# Reading a minibinder's interface with a fungal glutaredoxin

A proline at the start of a helix, with a tyrosine close by on either side, is the landmark of this binding site. It belongs to our target, a glutaredoxin domain-containing protein from Mucoromycota. Every structure and binding effect described here is computed, and none has been measured.

The target sequence: MAAKIESEVQALIADNGIVVFSKTYCPYCTQAKKYLKELGVWDKVVVVELDERDDGSQVQNYLLQFTKQRTVPNIFIAQKHIGGCSDLLGLDKKELSDLLAKL

The starting design, a helical minibinder of 93 residues: QSIFEKLVNLMKQESPEAFEKAFELLLEEYKKDPKVFDILPELADAAEKLIEEKGSKMTKKMLMGIDIGLSMKAEGEVDVEKAKKYFEEILNQ

Here is the predicted structure of the unmutated complex.
Amino acid sequence: MAAKIESEVQALIADNGIVVFSKTYCPYCTQAKKYLKELGVWDKVVVVELDERDDGSQVQNYLLQFTKQRTVPNIFIAQKHIGGCSDLLGLDKKELSDLLAKL
Amino acid sequence: QSIFEKLVNLMKQESPEAFEKAFELLLEEYKKDPKVFDILPELADAAEKLIEEKGSKMTKKMLMGIDIGLSMKAEGEVDVEKAKKYFEEILNQ
Repeated sequence: MAAKIESEVQALIADNGIVVFSKTYCPYCTQAKKYLKELGVWDKVVVVELDERDDGSQVQNYLLQFTKQRTVPNIFIAQKHIGGCSDLLGLDKKELSDLLAKL
Repeated sequence: QSIFEKLVNLMKQESPEAFEKAFELLLEEYKKDPKVFDILPELADAAEKLIEEKGSKMTKKMLMGIDIGLSMKAEGEVDVEKAKKYFEEILNQ
């Protein structure tokens, strides 16, 4: 169970430009998704809706251990842990541009 | 009886009235001491166990409310009026 979760999460992060671990009812997840669409990078985004998975809590627990962040949205860009919605919106323009150039 | 125990007991009632009372109590305690939100991870764990045992729609709504509270805390200062709106939306879905 734990090794399967770790492998899946790491593969998602490694194989995709942007990964958003999310819950469908969370307004901060909605806000983060909207911002990524506005940036024009939505085609690079994989969303994992934890509330739609039977193992969603185990994924969230692994993310807590891996990132020290319990909450959603939990966002990765170019394999870098960005954080939550405020962390994404708070990236300075140069840092954001550099990350997006790697996609 | 601790705030945590009161909230767990309300969750076990699995009613809209208990939902309203639980989140009203949580926000009233938040106004007195914002550190009360530190109980939310443990409260979420309790809600998940109740869902595994019984799985009611109302218990799932309680977890949704707890998760919103956690995300609000993580994203910055908790806006009590916005929180009330989110909790009402969850209850009415």

That proline is target P27, and the tyrosines are Y25 and Y28. The binder lays helix 4 across all three, while helix 3 meets target R70 and helix 5 reaches P27. Each step alters the parent sequence, meaning the best design so far, and is judged against it. Changed residues are always the binder's.

## Step 1: E48R/I68Q

Problem: E48 in helix 3 grazes target S57, and I68 in helix 4 rests against target Y25 and P27. What happens when they become arginine and glutamine?

Solution: The predicted loss is large, and the parent sequence stays. The variant cannot be placed reliably on the target. A polar amide may be a poor partner for two rings, but the arginine could share the blame.

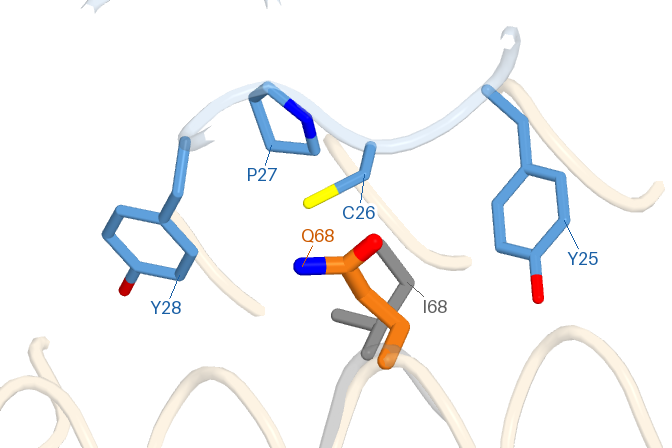
I68Q near target Y25, C26, P27 and Y28, with the old side chain gray, the new one orange and target residues blue. Dashes in these pictures mark polar contacts in a single prediction; the text goes by what most predictions agree on, which may be fewer bonds.

## Step 2: K82Q

Problem: K82 in helix 5 makes no lasting contact with the target. Does it matter if glutamine takes away its charge?

Solution: The ranking is essentially unchanged, and the change is not kept. Q82 also stays clear of the target, which suggests that this charge has little bearing on the interface.

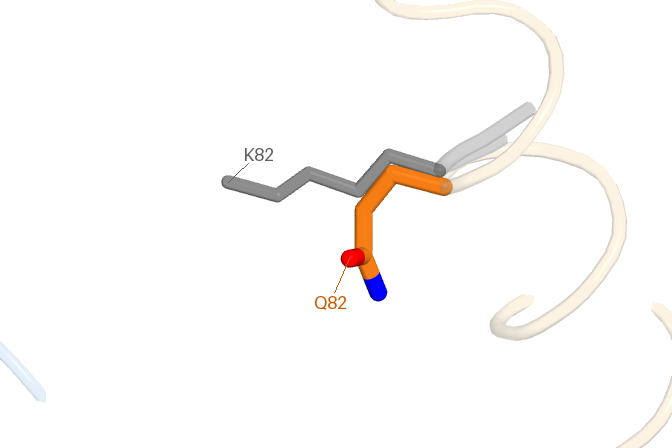
K82Q, with no target residue near enough to be drawn.

## Step 3: E20K/L63K

Problem: Neither E20 in helix 2 nor L63 in helix 4 steadily touches the target. What would you expect from lysine at both?

Solution: The pair ranks better and enters the parent sequence. K20 remains out of contact, K63 sits near the similarly charged target K23, and binder E48 gains a hydrogen bond to target S57. That bond may help, but the lysines' own contacts do not explain the result.

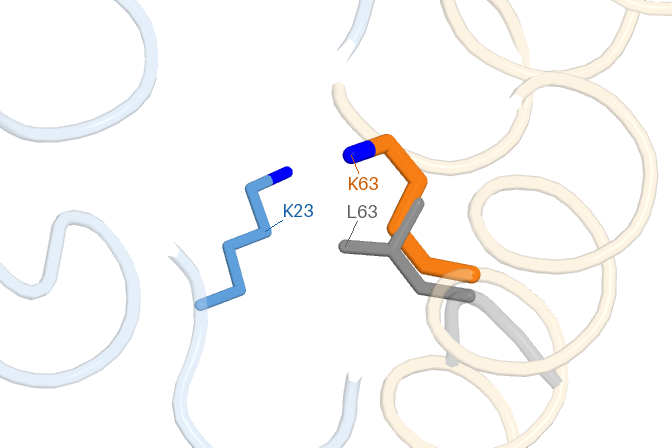
L63K beside target K23.

## Step 4: A46R/E75N

Problem: A46 in helix 3 has no regular target partner. E75 in helix 4 lies against target Y28 and C85, and hydrogen-bonds to the backbone of C85 and S86 and to the S86 side chain. How do arginine at 46 and asparagine at 75 fare?

Solution: They are computed to be strongly unfavorable and are dropped. R46 finds no partner. N75 retains the packing and backbone bonds but loses the bond to the S86 side chain. Glutamate's reach and charge probably suit this cluster of hydrogen-bond donors, although the two changes are not tested apart.

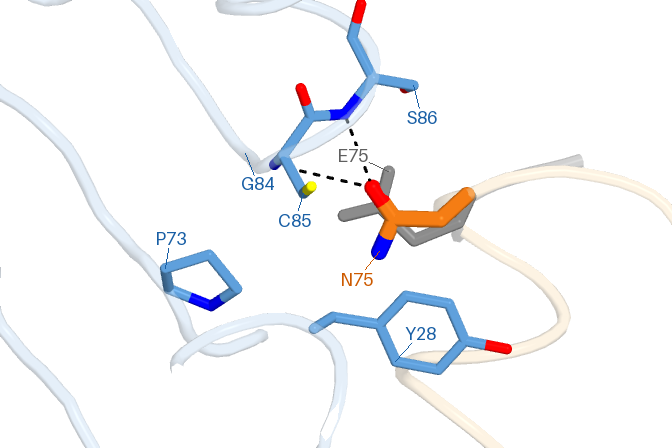
E75N among target Y28, P73, G84, C85 and S86.

## Step 5: E52K/G69L

Problem: E52 in helix 3 and G69 in helix 4 both lack stable target contacts. Which way do lysine and leucine move the design?

Solution: The predicted effect is positive, and both are carried forward. K52 brushes target S57, binder E48 loses its hydrogen bond to that serine, and L69 stays off the target. Replacing flexible glycine may steady helix 4, but neither change can be credited alone.

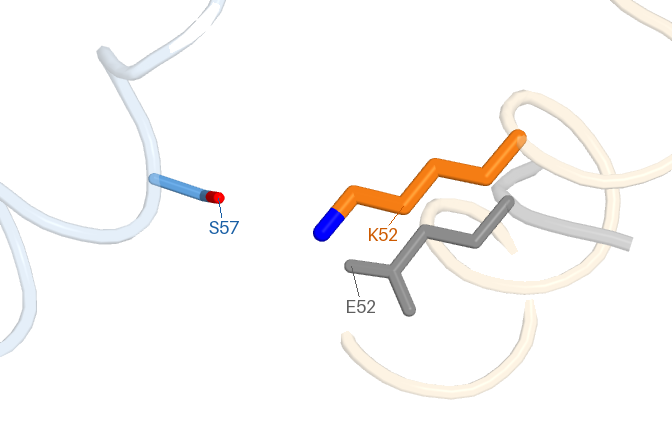
E52K near target S57.

## Step 6: L70E

Problem: Binder L70 in helix 4 only skims target T71. What does glutamate do in its place?

Solution: It brings a predicted gain and joins the parent sequence. Binder E70 lies along target R70 and forms a salt bridge with it. The same arginine gains a hydrogen bond to the backbone of binder P41, and its salt bridge with binder D45, seen in the starting design, returns. The added acid plausibly holds the arginine where helix 3 can also engage it.

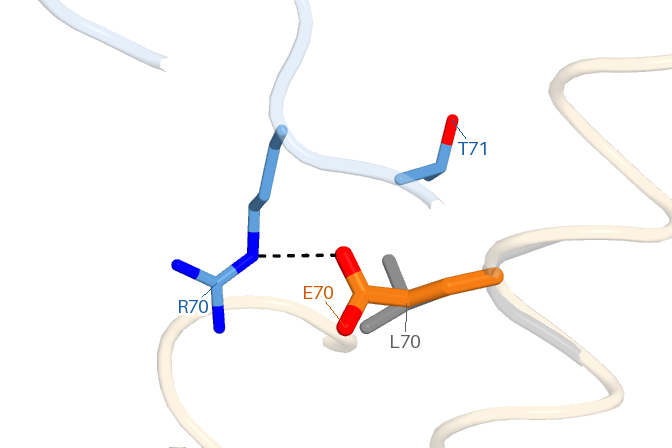
L70E with target R70 and T71.

## Step 7: E70R

Problem: Binder E70 now packs and pairs with target R70. What follows if it becomes an arginine itself?

Solution: The variant ranks far worse, so glutamate stays. No dependable bound arrangement emerges. The likely cause is that attraction to target R70 has turned into repulsion.

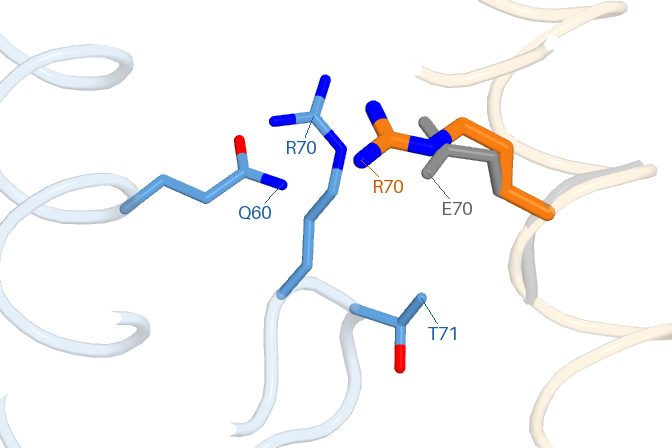
E70R laid onto the earlier design's pose, with target Q60, R70 and T71.

## Step 8: I68F/E70D

Problem: I68 covers target Y25 and P27, while E70 bridges to target R70. Suppose the first grows into phenylalanine and the second shortens to aspartate. What is the net effect?

Solution: This design is inferior by the score and is set aside. F68 contacts target P27 and Y28, leaving Y25. D70 keeps the salt bridge but packs against target T71 instead of R70, and binder Y86 gains a hydrogen bond to the backbone of target Y25. Either shift in packing could account for the cost.

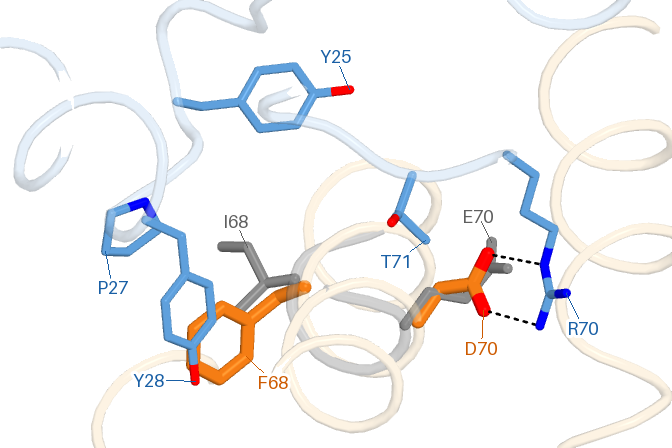
I68F/E70D with target Y25, P27, Y28, R70 and T71.

## Step 9: I68V/E70D

Problem: Start again from I68 on target Y25 and P27, and E70 on target R70. What if the aspartate comes with a smaller residue at 68, valine?

Solution: The result is a predicted loss, and the parent sequence stands. V68 reaches only P27. D70 again bridges to R70 and leans on target T71, while binder D45 loses its salt bridge. Aspartate appears in both this step and the previous one, hinting that the acid's length matters, though it is never isolated.

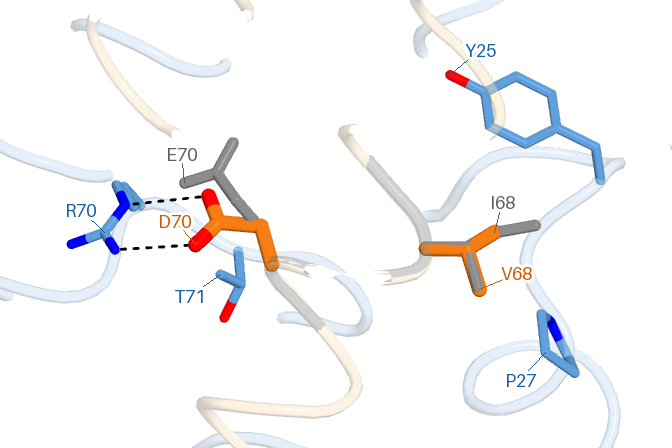
I68V/E70D with target Y25, P27, R70 and T71.

## Step 10: A44L/Y86F

Problem: A44 in helix 3 just reaches target R70, and Y86 in helix 5 sits against target P27. How much difference do leucine at 44 and phenylalanine at 86 make?

Solution: The predicted effect is strongly negative, and neither is kept. F86 still meets P27, but L44 has no steady target contact. Target R70 loses its bonds to binder P41 and D45, although binder E48 regains its bond to target S57. Leucine's bulk may disturb the arginine's surroundings, or the missing tyrosine hydroxyl may matter.

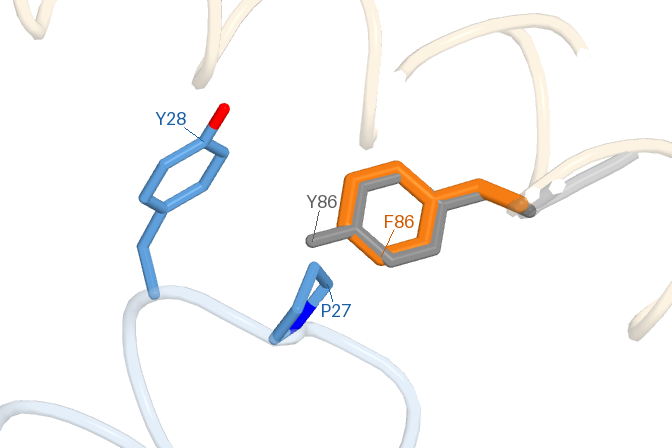
Y86F beside target P27 and Y28.

## Step 11: M64V/M72L

Problem: Two methionines in helix 4 lie on target tyrosines, M64 on Y25 and M72 on Y28. How do valine and leucine, also hydrophobic, compare?

Solution: They rank far worse, and the methionines remain. Each replacement still touches its tyrosine, and binder E75 adds packing against target S86. However, binder S71 comes away from Y28, and binder P41 loses its hydrogen bond to target R70. Flexible methionine may fit an aromatic ring more closely than a branched side chain can.

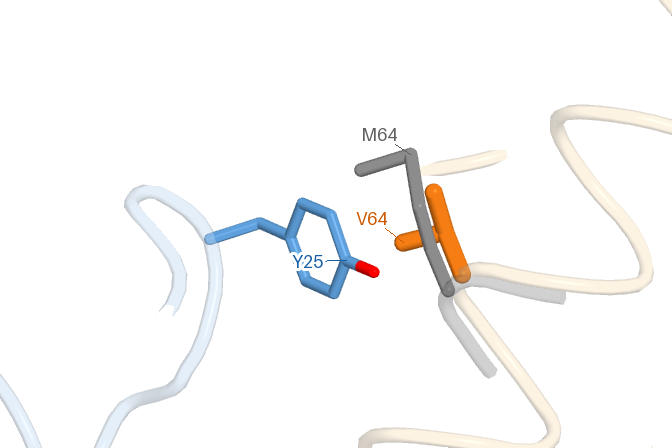
M64V against target Y25.

## Step 12: M64Y/E70M

Problem: M64 contacts target Y25, and E70 pairs with target R70. What comes of an aromatic tyrosine at 64 and a long, neutral methionine at 70?

Solution: A large predicted loss rules the pair out. Y64 still packs against Y25, but M70 only grazes target R70 and T71. The arginine loses its salt bridge to this position along with its bonds to binder P41 and D45, which probably explains much of the drop.

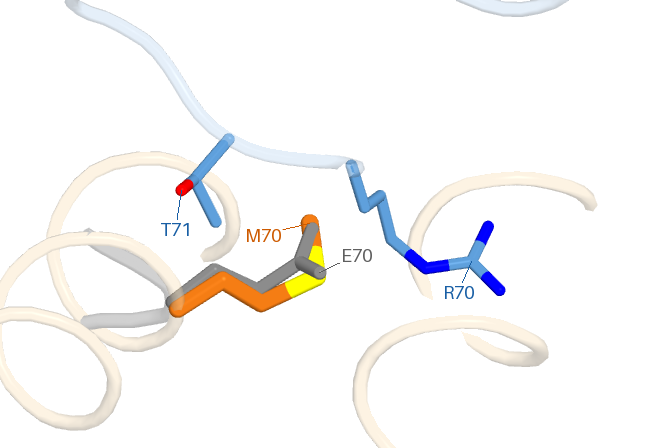
E70M near target R70 and T71.

## Step 13: M64Q/E70F

Problem: Take the same contacts, M64 with target Y25 and E70 with target R70. Where would you rank glutamine at 64 with phenylalanine at 70?

Solution: By the score this variant is far inferior, and it is discarded. Q64 stays on Y25, and F70 presses against target R70 and T71, yet binder P41 and D45 again lose their bonds to the arginine. Packing seems a poor substitute for charge here, though the glutamine may also contribute.

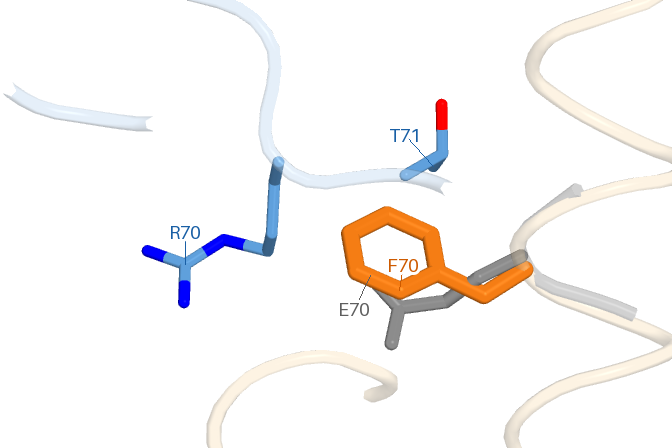
E70F with target R70 and T71.

## Step 14: E70I/Y86Q

Problem: Isoleucine replaces E70, the partner of target R70, and glutamine replaces Y86, which rests on target P27. What is your prediction?

Solution: The combination is computed to be highly unfavorable and is not adopted. I70 makes only glancing contact with target T71, as does Q86 with P27. Binder P41 loses both its packing and its bond to R70, and the binder D45 salt bridge goes too. Two separate patches appear to loosen at once.

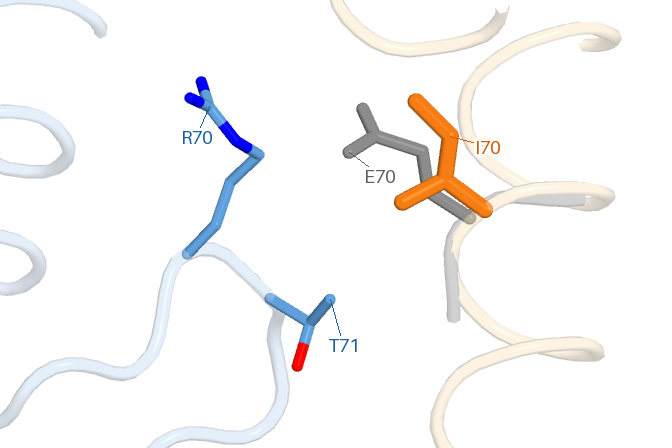
E70I near target R70 and T71.

## Step 15: K63T

Problem: Binder K63 sits close to target K23, positive beside positive. What does a neutral threonine do?

Solution: It ranks worse, so lysine stays. T63 lightly touches target Y25, and the like-charge pairing is gone, so the contacts do not explain the loss. One possibility is that lysine supports the helix better than threonine, which branches close to the backbone.

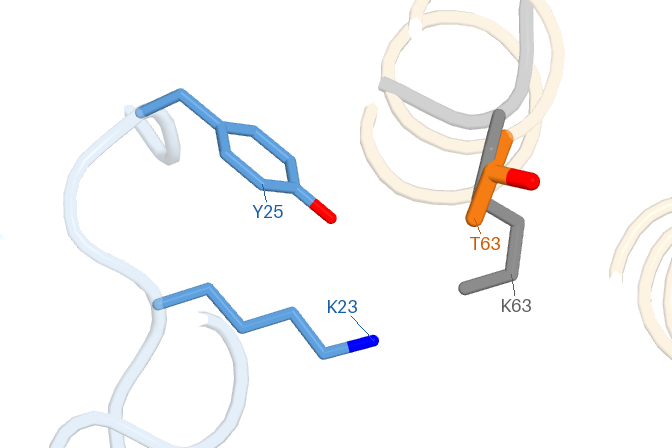
K63T with target K23 and Y25.

## Step 16: A44R/I68V

Problem: A44 brushes target R70, and I68 lies over target Y25 and P27. How does the design respond to arginine at 44 and valine at 68?

Solution: The predicted effect is negative, and the parent sequence is retained. V68 keeps both contacts this time. R44 packs against the like-charged target R70, which loses its contacts with binder P41 and its bridge to binder D45. As with leucine, a larger residue at 44 may unsettle that network, though valine's share is unknown.

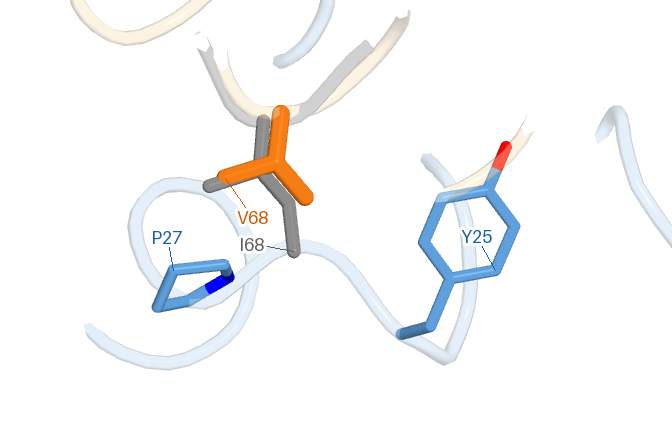
I68V against target Y25 and P27.

## What this target wants from a binder

The best design comes from step 6. It carries E20K/E52K/L63K/G69L/L70E, ranks far better than the start and has a confidently predicted interface.

Its sequence: QSIFEKLVNLMKQESPEAFKKAFELLLEEYKKDPKVFDILPELADAAEKLIKEKGSKMTKKMKMGIDILESMKAEGEVDVEKAKKYFEEILNQ

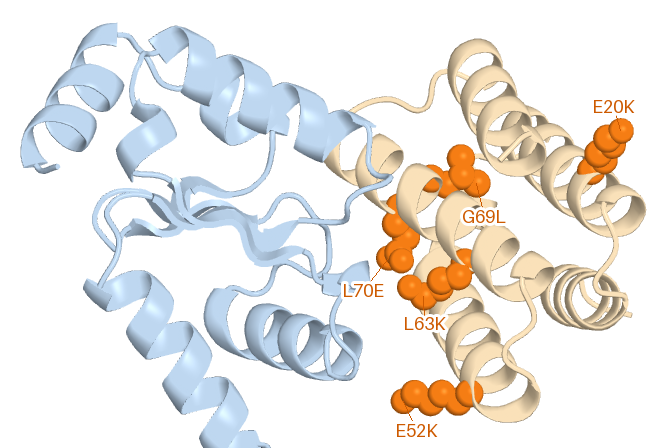
The final complex, with the target pale blue, the binder pale orange and side chains that differ from the start as orange spheres.

The predictions most clearly favor glutamate at binder position 70, joining D45 and the P41 backbone around target R70. Reversing that charge is a large predicted loss, and every paired change that shortens or neutralizes it, or enlarges binder A44, ranks worse.

Over the target's rings, the predictions favor binder M64 on Y25, I68 across Y25 and P27, M72 on Y28 and Y86 on P27. Next to these, they favor glutamate at 75, bonding to target C85 and S86. All of these preferences rest on paired changes, but they caution against assuming that similar side chains are interchangeable.

Binder D67 bonds to target K23 and Y25, binder S71 bonds to the backbone of target V72, and binder A74 rests on target T71, though none is varied. Finally, lysine is preferred to threonine at binder position 63 despite the neighboring positive charge. Overall, the predictions favor a helix with flexible methionines and an isoleucine over the target's rings, surrounded by acids that reach its basic residues and backbone amides.